User: How does a small helical binder cover a surface where exposed hydrophobic side chains lie beside arginines and the polar backbone of a strand? The target is a putative glutaredoxin from Metakinetoplastina.

Target sequence: MNNALDPAKAPQFLDMMLRRNKMVMVSATYCQFCTKLKMLLIELKHRFVSLEIDIIPNGREVFAEVVGRTGVHTVPQVFLNGKYFGGYDELVAMYRAGHLSAEIERG

Starting minibinder: QDYEEQMAGLYLFKAEMAIEDGESYETALSNLEKARDYLPPGNPEMEEAIEETRRELEEKYRNQ

Backbone model:
Amino acid sequence: MNNALDPAKAPQFLDMMLRRNKMVMVSATYCQFCTKLKMLLIELKHRFVSLEIDIIPNGREVFAEVVGRTGVHTVPQVFLNGKYFGGYDELVAMYRAGHLSAEIERG
Amino acid sequence: QDYEEQMAGLYLFKAEMAIEDGESYETALSNLEKARDYLPPGNPEMEEAIEETRRELEEKYRNQ
Repeated sequence: MNNALDPAKAPQFLDMMLRRNKMVMVSATYCQFCTKLKMLLIELKHRFVSLEIDIIPNGREVFAEVVGRTGVHTVPQVFLNGKYFGGYDELVAMYRAGHLSAEIERG
Repeated sequence: QDYEEQMAGLYLFKAEMAIEDGESYETALSNLEKARDYLPPGNPEMEEAIEETRRELEEKYRNQ
């Protein structure tokens, strides 16, 4: 078994991932909207790291921490420079308006 | 790949905690090497994070 993440360390793990990566998507492998948003960001050539809450050790606790910070109970949730940037609907709306890449680059 | 990058992140976190908690050099290095092994090419932010953590490891354990 891989080394389990201590449940009490979920906030610190999330903090580290947000600090080390410009864009982080909180995601689940079974989530259709997560997959669609990943494909969009890949096509636009924007790098991100995804945290798959159904795979990572203690993903339930990581997701609870995310929900506590954002008040959003769904996936995907995208963080940009450590700040909540939006979910599927928000990023798609920015894309349809022609502003998504500019918003990611402004940061 | 999503799986590899998040596993690299997990092992990087374990290395950071090992250093902070004063665990052995070998334990901290083992986690850091696993982070490097999982990390696919094309992620300069995580590459830099691993290198920064390696420098921190060597600095902290210099006189062991």

Advisor: It has to match each kind of chemistry in its place. At the start, helix 1 lays binder F13 against target L5, K9, Q12, F13 and M16, while helix 3 runs past target R20, N21 and K22. All structures and binding effects here are computed predictions, not measurements. Each step starts from the best design so far, and its mutations carry forward only if the result is superior.

User: What does N43Q do in the binder's loop?

Advisor: It is far inferior by the score. N43 rests against target R47, whereas the glutamine variant has no reliable placement on the target. Both side chains are amides, so the extra length may be what the loop cannot accommodate.

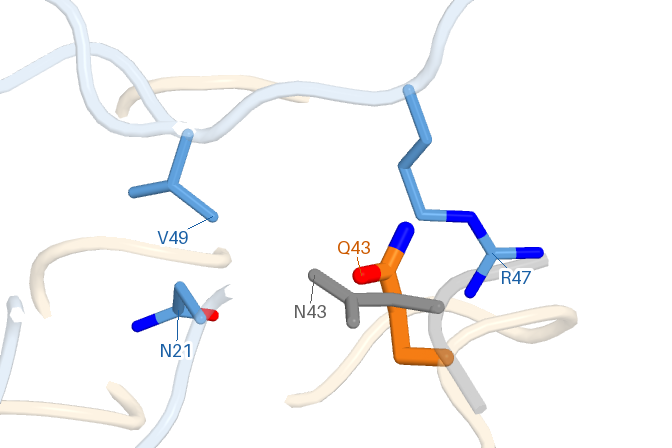
N43Q near target N21, R47 and V49, with the old side chain gray, the new one orange and target residues blue. Here and below, any dashes link polar atoms that lie close in one sampled model; a bond that most other predictions lack is treated as absent in the text.

User: What about D2R, M7H and E45N together?

Advisor: That combination is inferior. Originally, binder D2 forms a salt bridge with target K38, binder M7 has no consistent partner, and binder E45 touches target N21 and hydrogen-bonds to the K22 backbone. The variant's position is uncertain. Losing acids near lysines may hurt, but no single mutation can be blamed.

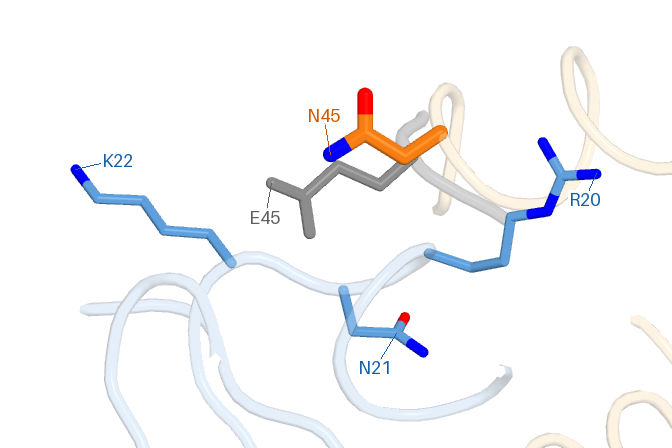
E45N beside target R20, N21 and K22.

User: And D2E, Q6P and K14M?

Advisor: By the score, these are far inferior, and no dependable arrangement emerges. The original helix 1 residues meet target K38, E52 and N3, respectively. Proline could disturb the helix and cannot reproduce glutamine's hydrogen bond to the target E52 backbone, though its effect is not isolated.

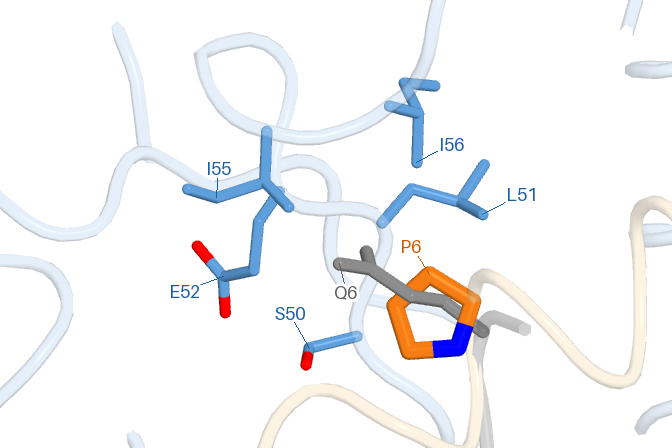
Q6P beside target S50, L51, E52, I55 and I56.

User: How does K14F fare alone?

Advisor: It comes out inferior. Lysine lies against target N3, while phenylalanine meets target L5 instead. That hydrophobic pairing looks reasonable, but this target loop may prefer a neighbor capable of hydrogen bonding.

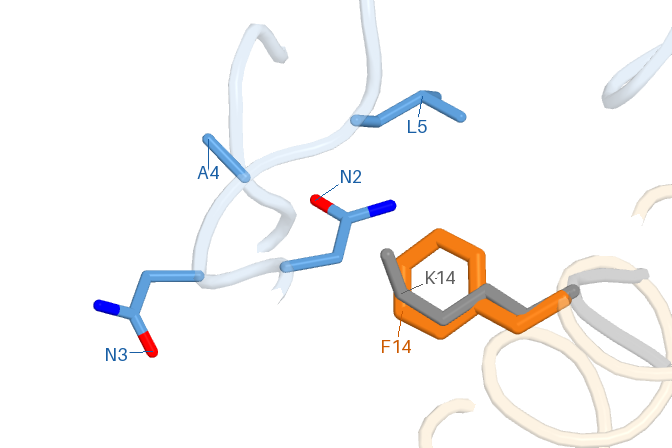
K14F with target N2, N3, A4 and L5.

User: What happens with E45D in helix 3?

Advisor: It is superior by the score and becomes the best design so far. Aspartate keeps the contact with target N21 and the hydrogen bond to the K22 backbone, but no longer packs against K22. A shorter acid may make that bond with less flexibility to give up.

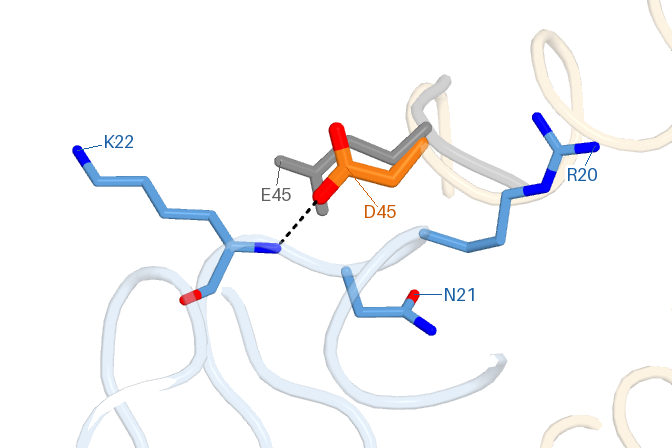
E45D with target R20, N21 and K22.

User: What comes of Q6S, L10Y and Q64R?

Advisor: The trio is superior and carries forward. Binder Q6 hydrogen-bonds to the target E52 backbone; serine bonds to both S50 and E52 on that strand, and touches target L51 instead of I56. Tyrosine keeps leucine's contacts with target L5 and P57 and adds a bond to the L5 backbone. Binder position 64 has no lasting contact either way.

Elsewhere, binder D2 gains contacts with target K38, S50 and E52, while binder G42 and T53 lose hydrogen bonds to target R47 and R20, respectively. The added bonds to the target backbone may explain the gain, but the credit cannot be divided.

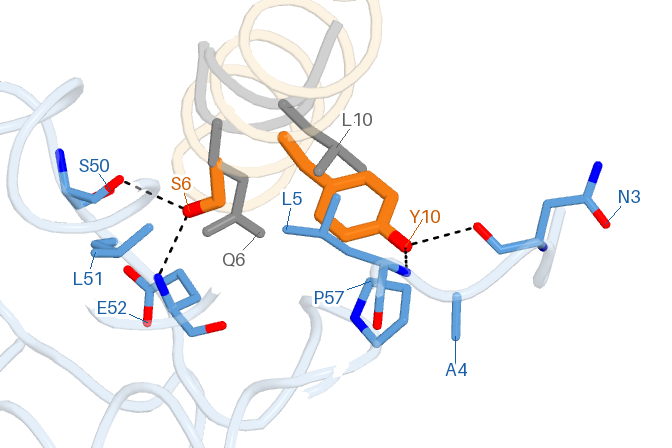
L10Y and Q6S among target N3, A4, L5, S50, L51, E52 and P57.

User: And M17Q, farther along helix 1?

Advisor: This step gives a superior design, which is kept. Methionine only grazes target K9, whereas glutamine hydrogen-bonds to it. An amide oxygen suits lysine's charged tip, which may outweigh the hydrogen bonds that binder D2 and E5 lose to target S50.

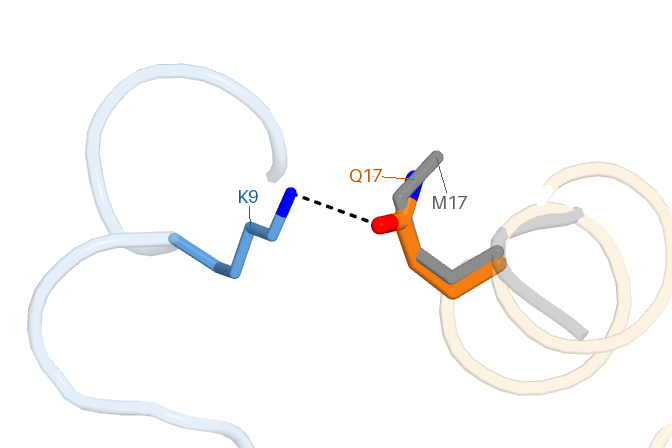
M17Q beside target K9.

User: What does restoring glutamine with S6Q do?

Advisor: The result is far inferior, so serine stays. Glutamine holds the target E52 backbone and reaches I56, but lacks serine's contacts with target S50 and L51. Binder D2 also loses packing, and binder E5 a bond to the target S50 backbone. In this background, the longer side chain seems to seat the helix less well against the strand.

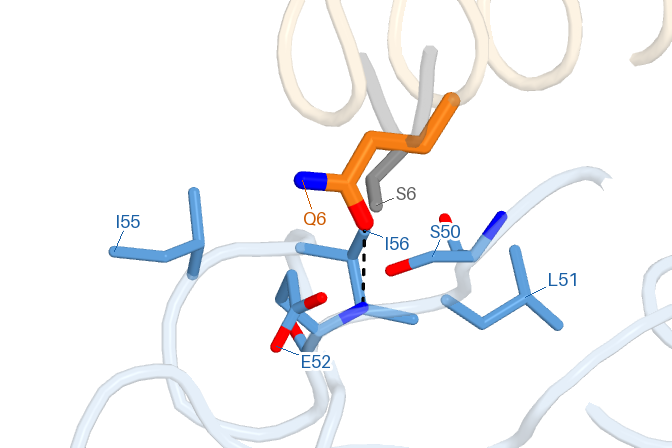
S6Q with target S50, L51, E52, I55 and I56.

User: How about A49N in helix 3?

Advisor: It is far inferior by the score. Asparagine keeps alanine's packing against target R20 and adds a hydrogen bond to it. However, binder E16 loses its salt bridge to target R19, and binder D45 lets go of target N21 and K22. Here, one new bond appears to come at the expense of its surroundings.

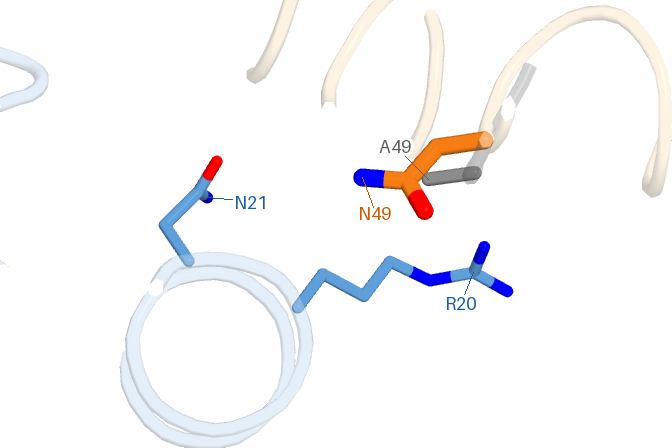
A49N beside target R20 and N21.

User: What does K14H change?

Advisor: The score is essentially level, so lysine remains. Both residues hydrogen-bond to the target N3 backbone and touch L5, with histidine also leaning on N3. This suggests that a hydrogen-bond donor matters more here than a full positive charge.

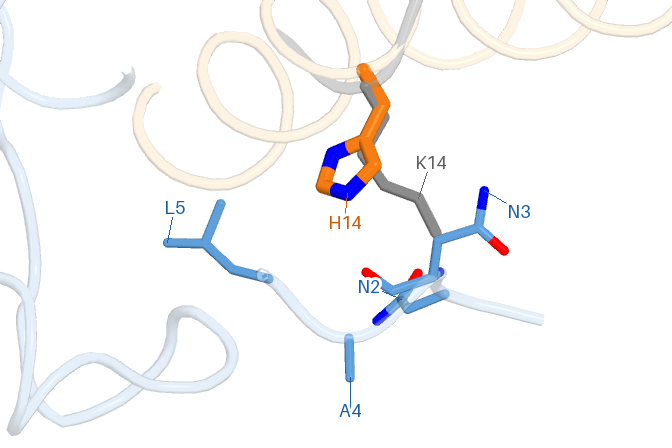
K14H with target N2, N3, A4 and L5.

User: And M46N in helix 3?

Advisor: That mutation is far inferior. Methionine rests on target N21, while asparagine finds no stable partner. Contacts shift elsewhere: binder E20 gains a salt bridge to target K9, for example, but binder S6, K14 and P44 lose contacts with target L51, N3 and R47, respectively. Methionine's nonpolar bulk may help set the binder's orientation.

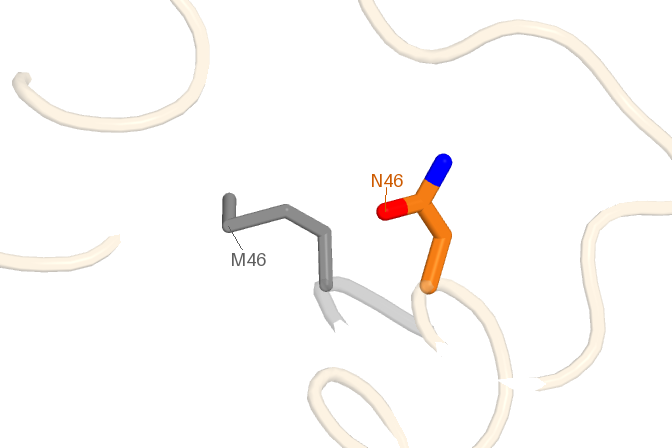
M46N with the old binder laid onto the new pose and no target residue near enough to draw.

User: What if S6Q, Y10V and A49N come together?

Advisor: Together they are superior, and all three enter the best design so far. Glutamine now keeps serine's bonds to the target S50 and E52 backbone, and extends the packing from L51 and E52 to I55 and I56. Valine gives up tyrosine's bonds to the target N3 and L5 backbone and its P57 contact, nestling against target A4, L5 and F13. Asparagine touches target R20, like alanine, and now hydrogen-bonds to N21. Binder D45 gains a salt bridge to target R47, while binder D2 loses its own to K38.

S6Q and A49N are each far inferior alone, so context matters. Perhaps the smaller valine lets the binder settle in a way that accommodates both, but Y10V is not tested by itself.

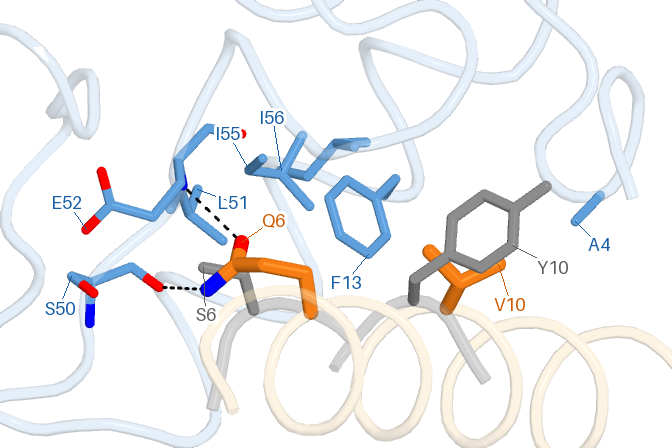
Y10V and S6Q among target A4, F13, S50, L51, E52, I55 and I56.

User: How do Q6L, M46V and N49H fare?

Advisor: They are far inferior, leaving the binder without a trustworthy placement. Beforehand, binder Q6 bonds to the target strand, M46 touches target V49, and N49 meets target R20 and N21. Leucine's side chain cannot hydrogen-bond, valine is shorter and histidine bulkier, so any of them could contribute.

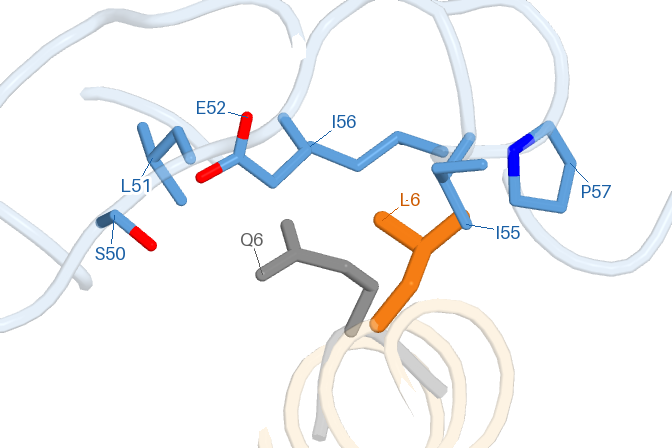
Q6L laid onto the earlier design's pose, near target S50, L51, E52, I55, I56 and P57.

User: What about Q6E alone?

Advisor: It too is far inferior, with no clear docking position. Glutamine's amide can donate hydrogen bonds to the backbone at target S50 and E52. Glutamate has a similar shape but no donor, and its charge may be repelled by target E52.

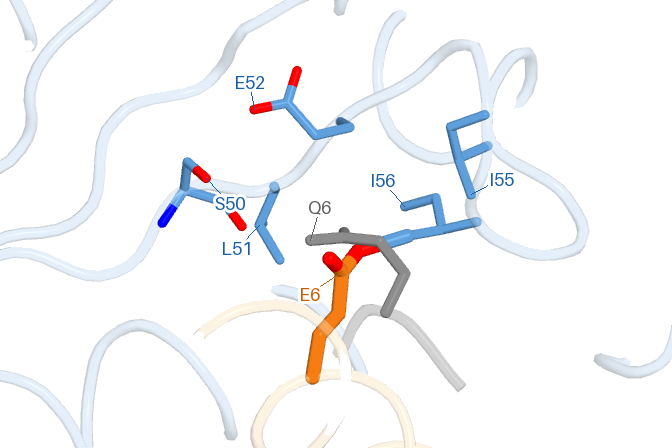
Q6E with target S50, L51, E52, I55 and I56.

User: And Q6A?

Advisor: Alanine is far inferior by the score, and the complex is uncertain. A methyl group offers neither glutamine's hydrogen bonds to the strand nor its reach toward target I55 and I56. Losing these seems costly even without an added charge.

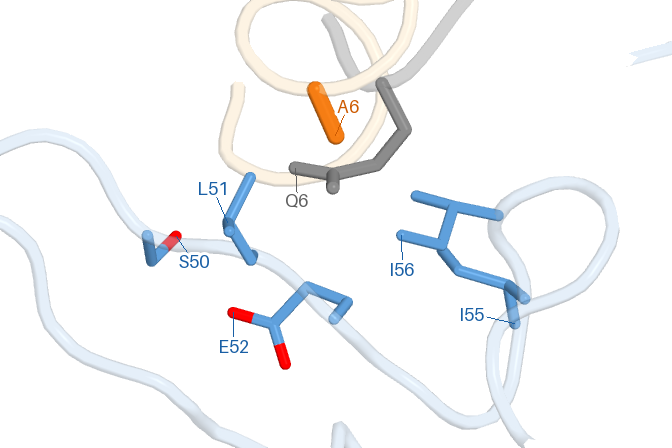
Q6A with target S50, L51, E52, I55 and I56.

User: What does E16I do in helix 1?

Advisor: It makes the design inferior. Isoleucine preserves glutamate's packing against target M16 but loses the salt bridges to R19 and R20, and binder L12 also slips off target M16. A new bond from the binder N49 backbone to target R20 apparently does not compensate.

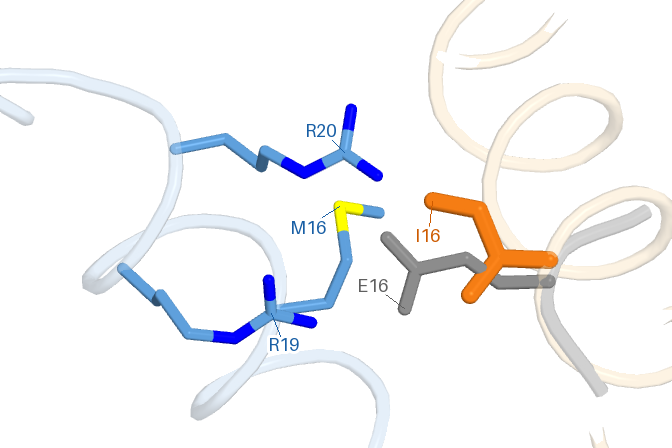
E16I beside target M16, R19 and R20.

User: How about D2W, at the start of that helix?

Advisor: Tryptophan is inferior. Both residues touch target T29, and the mutation removes a negative charge near target E52, which might be expected to help. The contacts do not explain this result.

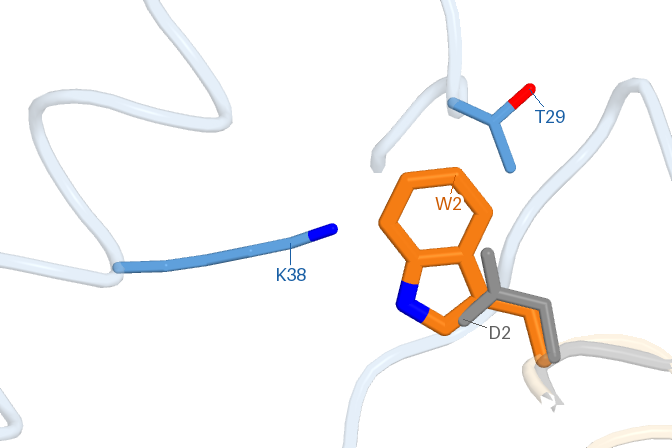
D2W with target T29 and K38.

User: What follows from E56K in helix 3?

Advisor: The variant is far inferior and cannot be placed with confidence. Binder E56 forms a salt bridge with target R20, so lysine probably turns an attraction into a repulsion.

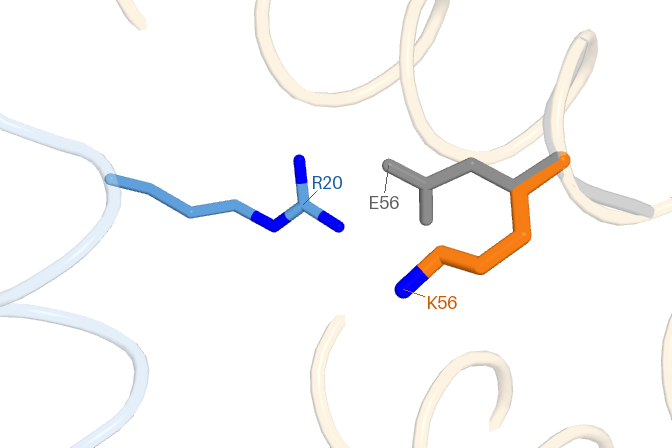
E56K laid onto the earlier design's pose, beside target R20.

User: And E16R?

Advisor: By the score it is far inferior, again with no reliable arrangement. Glutamate pairs with target R19 and R20, where arginine would put positive charge against positive charge. That may be why it costs more than neutral isoleucine.

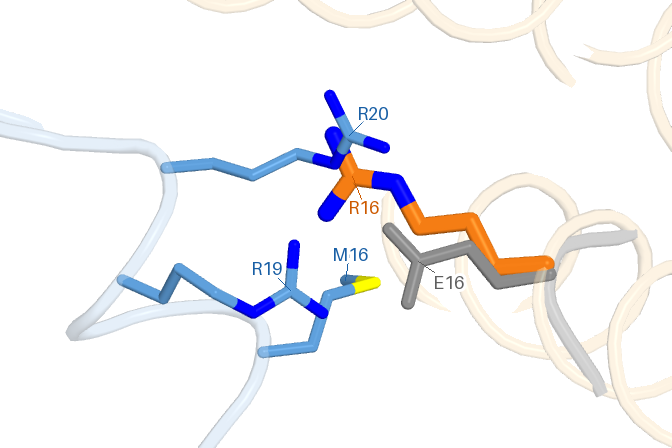
E16R laid onto the earlier design's pose, near target M16, R19 and R20.

User: Which design is best overall?

Advisor: The one from the combined S6Q, Y10V and A49N step. It is far superior to the start by the score, with a confidently predicted interface. Its net mutations are L10V, M17Q, E45D, A49N and Q64R.

Final sequence: QDYEEQMAGVYLFKAEQAIEDGESYETALSNLEKARDYLPPGNPDMEENIEETRRELEEKYRNR

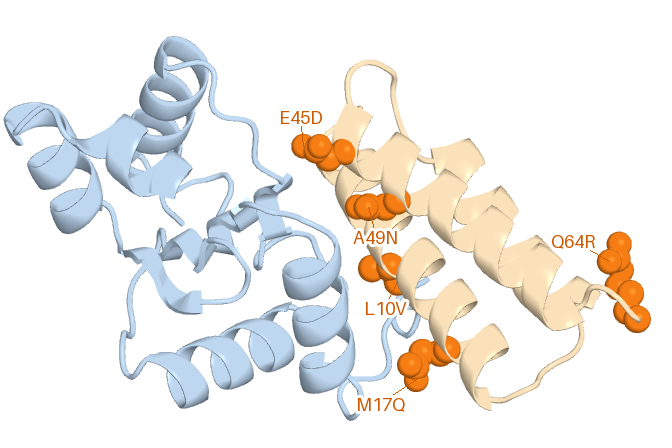
The final complex, with the target pale blue, the binder pale orange and side chains that differ from the start as orange spheres.

User: So what does this target want from a binder?

Advisor: The predictions favor a hydrophobic center on helix 1, with binder V10, L12 and F13 covering the patch around target L5, F13 and M16, although binder positions 12 and 13 are never varied. Binder position 6 needs to hydrogen-bond to the target strand at S50 and E52: serine is preferred alongside binder Y10 and A49, while glutamine works alongside V10 and N49. Polar side chains suit binder positions 14 and 17.

They also favor acids facing the target's arginines: binder E16 at R19 and R20, binder E52 and E56 at R20, and binder D45 at R47. Binder N49 and T53 add hydrogen bonds to target N21 and R20, and binder D2, N43 and M46 are best retained. Avoid positive charge at binder positions 16 and 56, a side chain without a donor at 6, and a short polar residue at 46. Judge the remaining choices in combination, since a mutation that is inferior alone can belong to a superior design.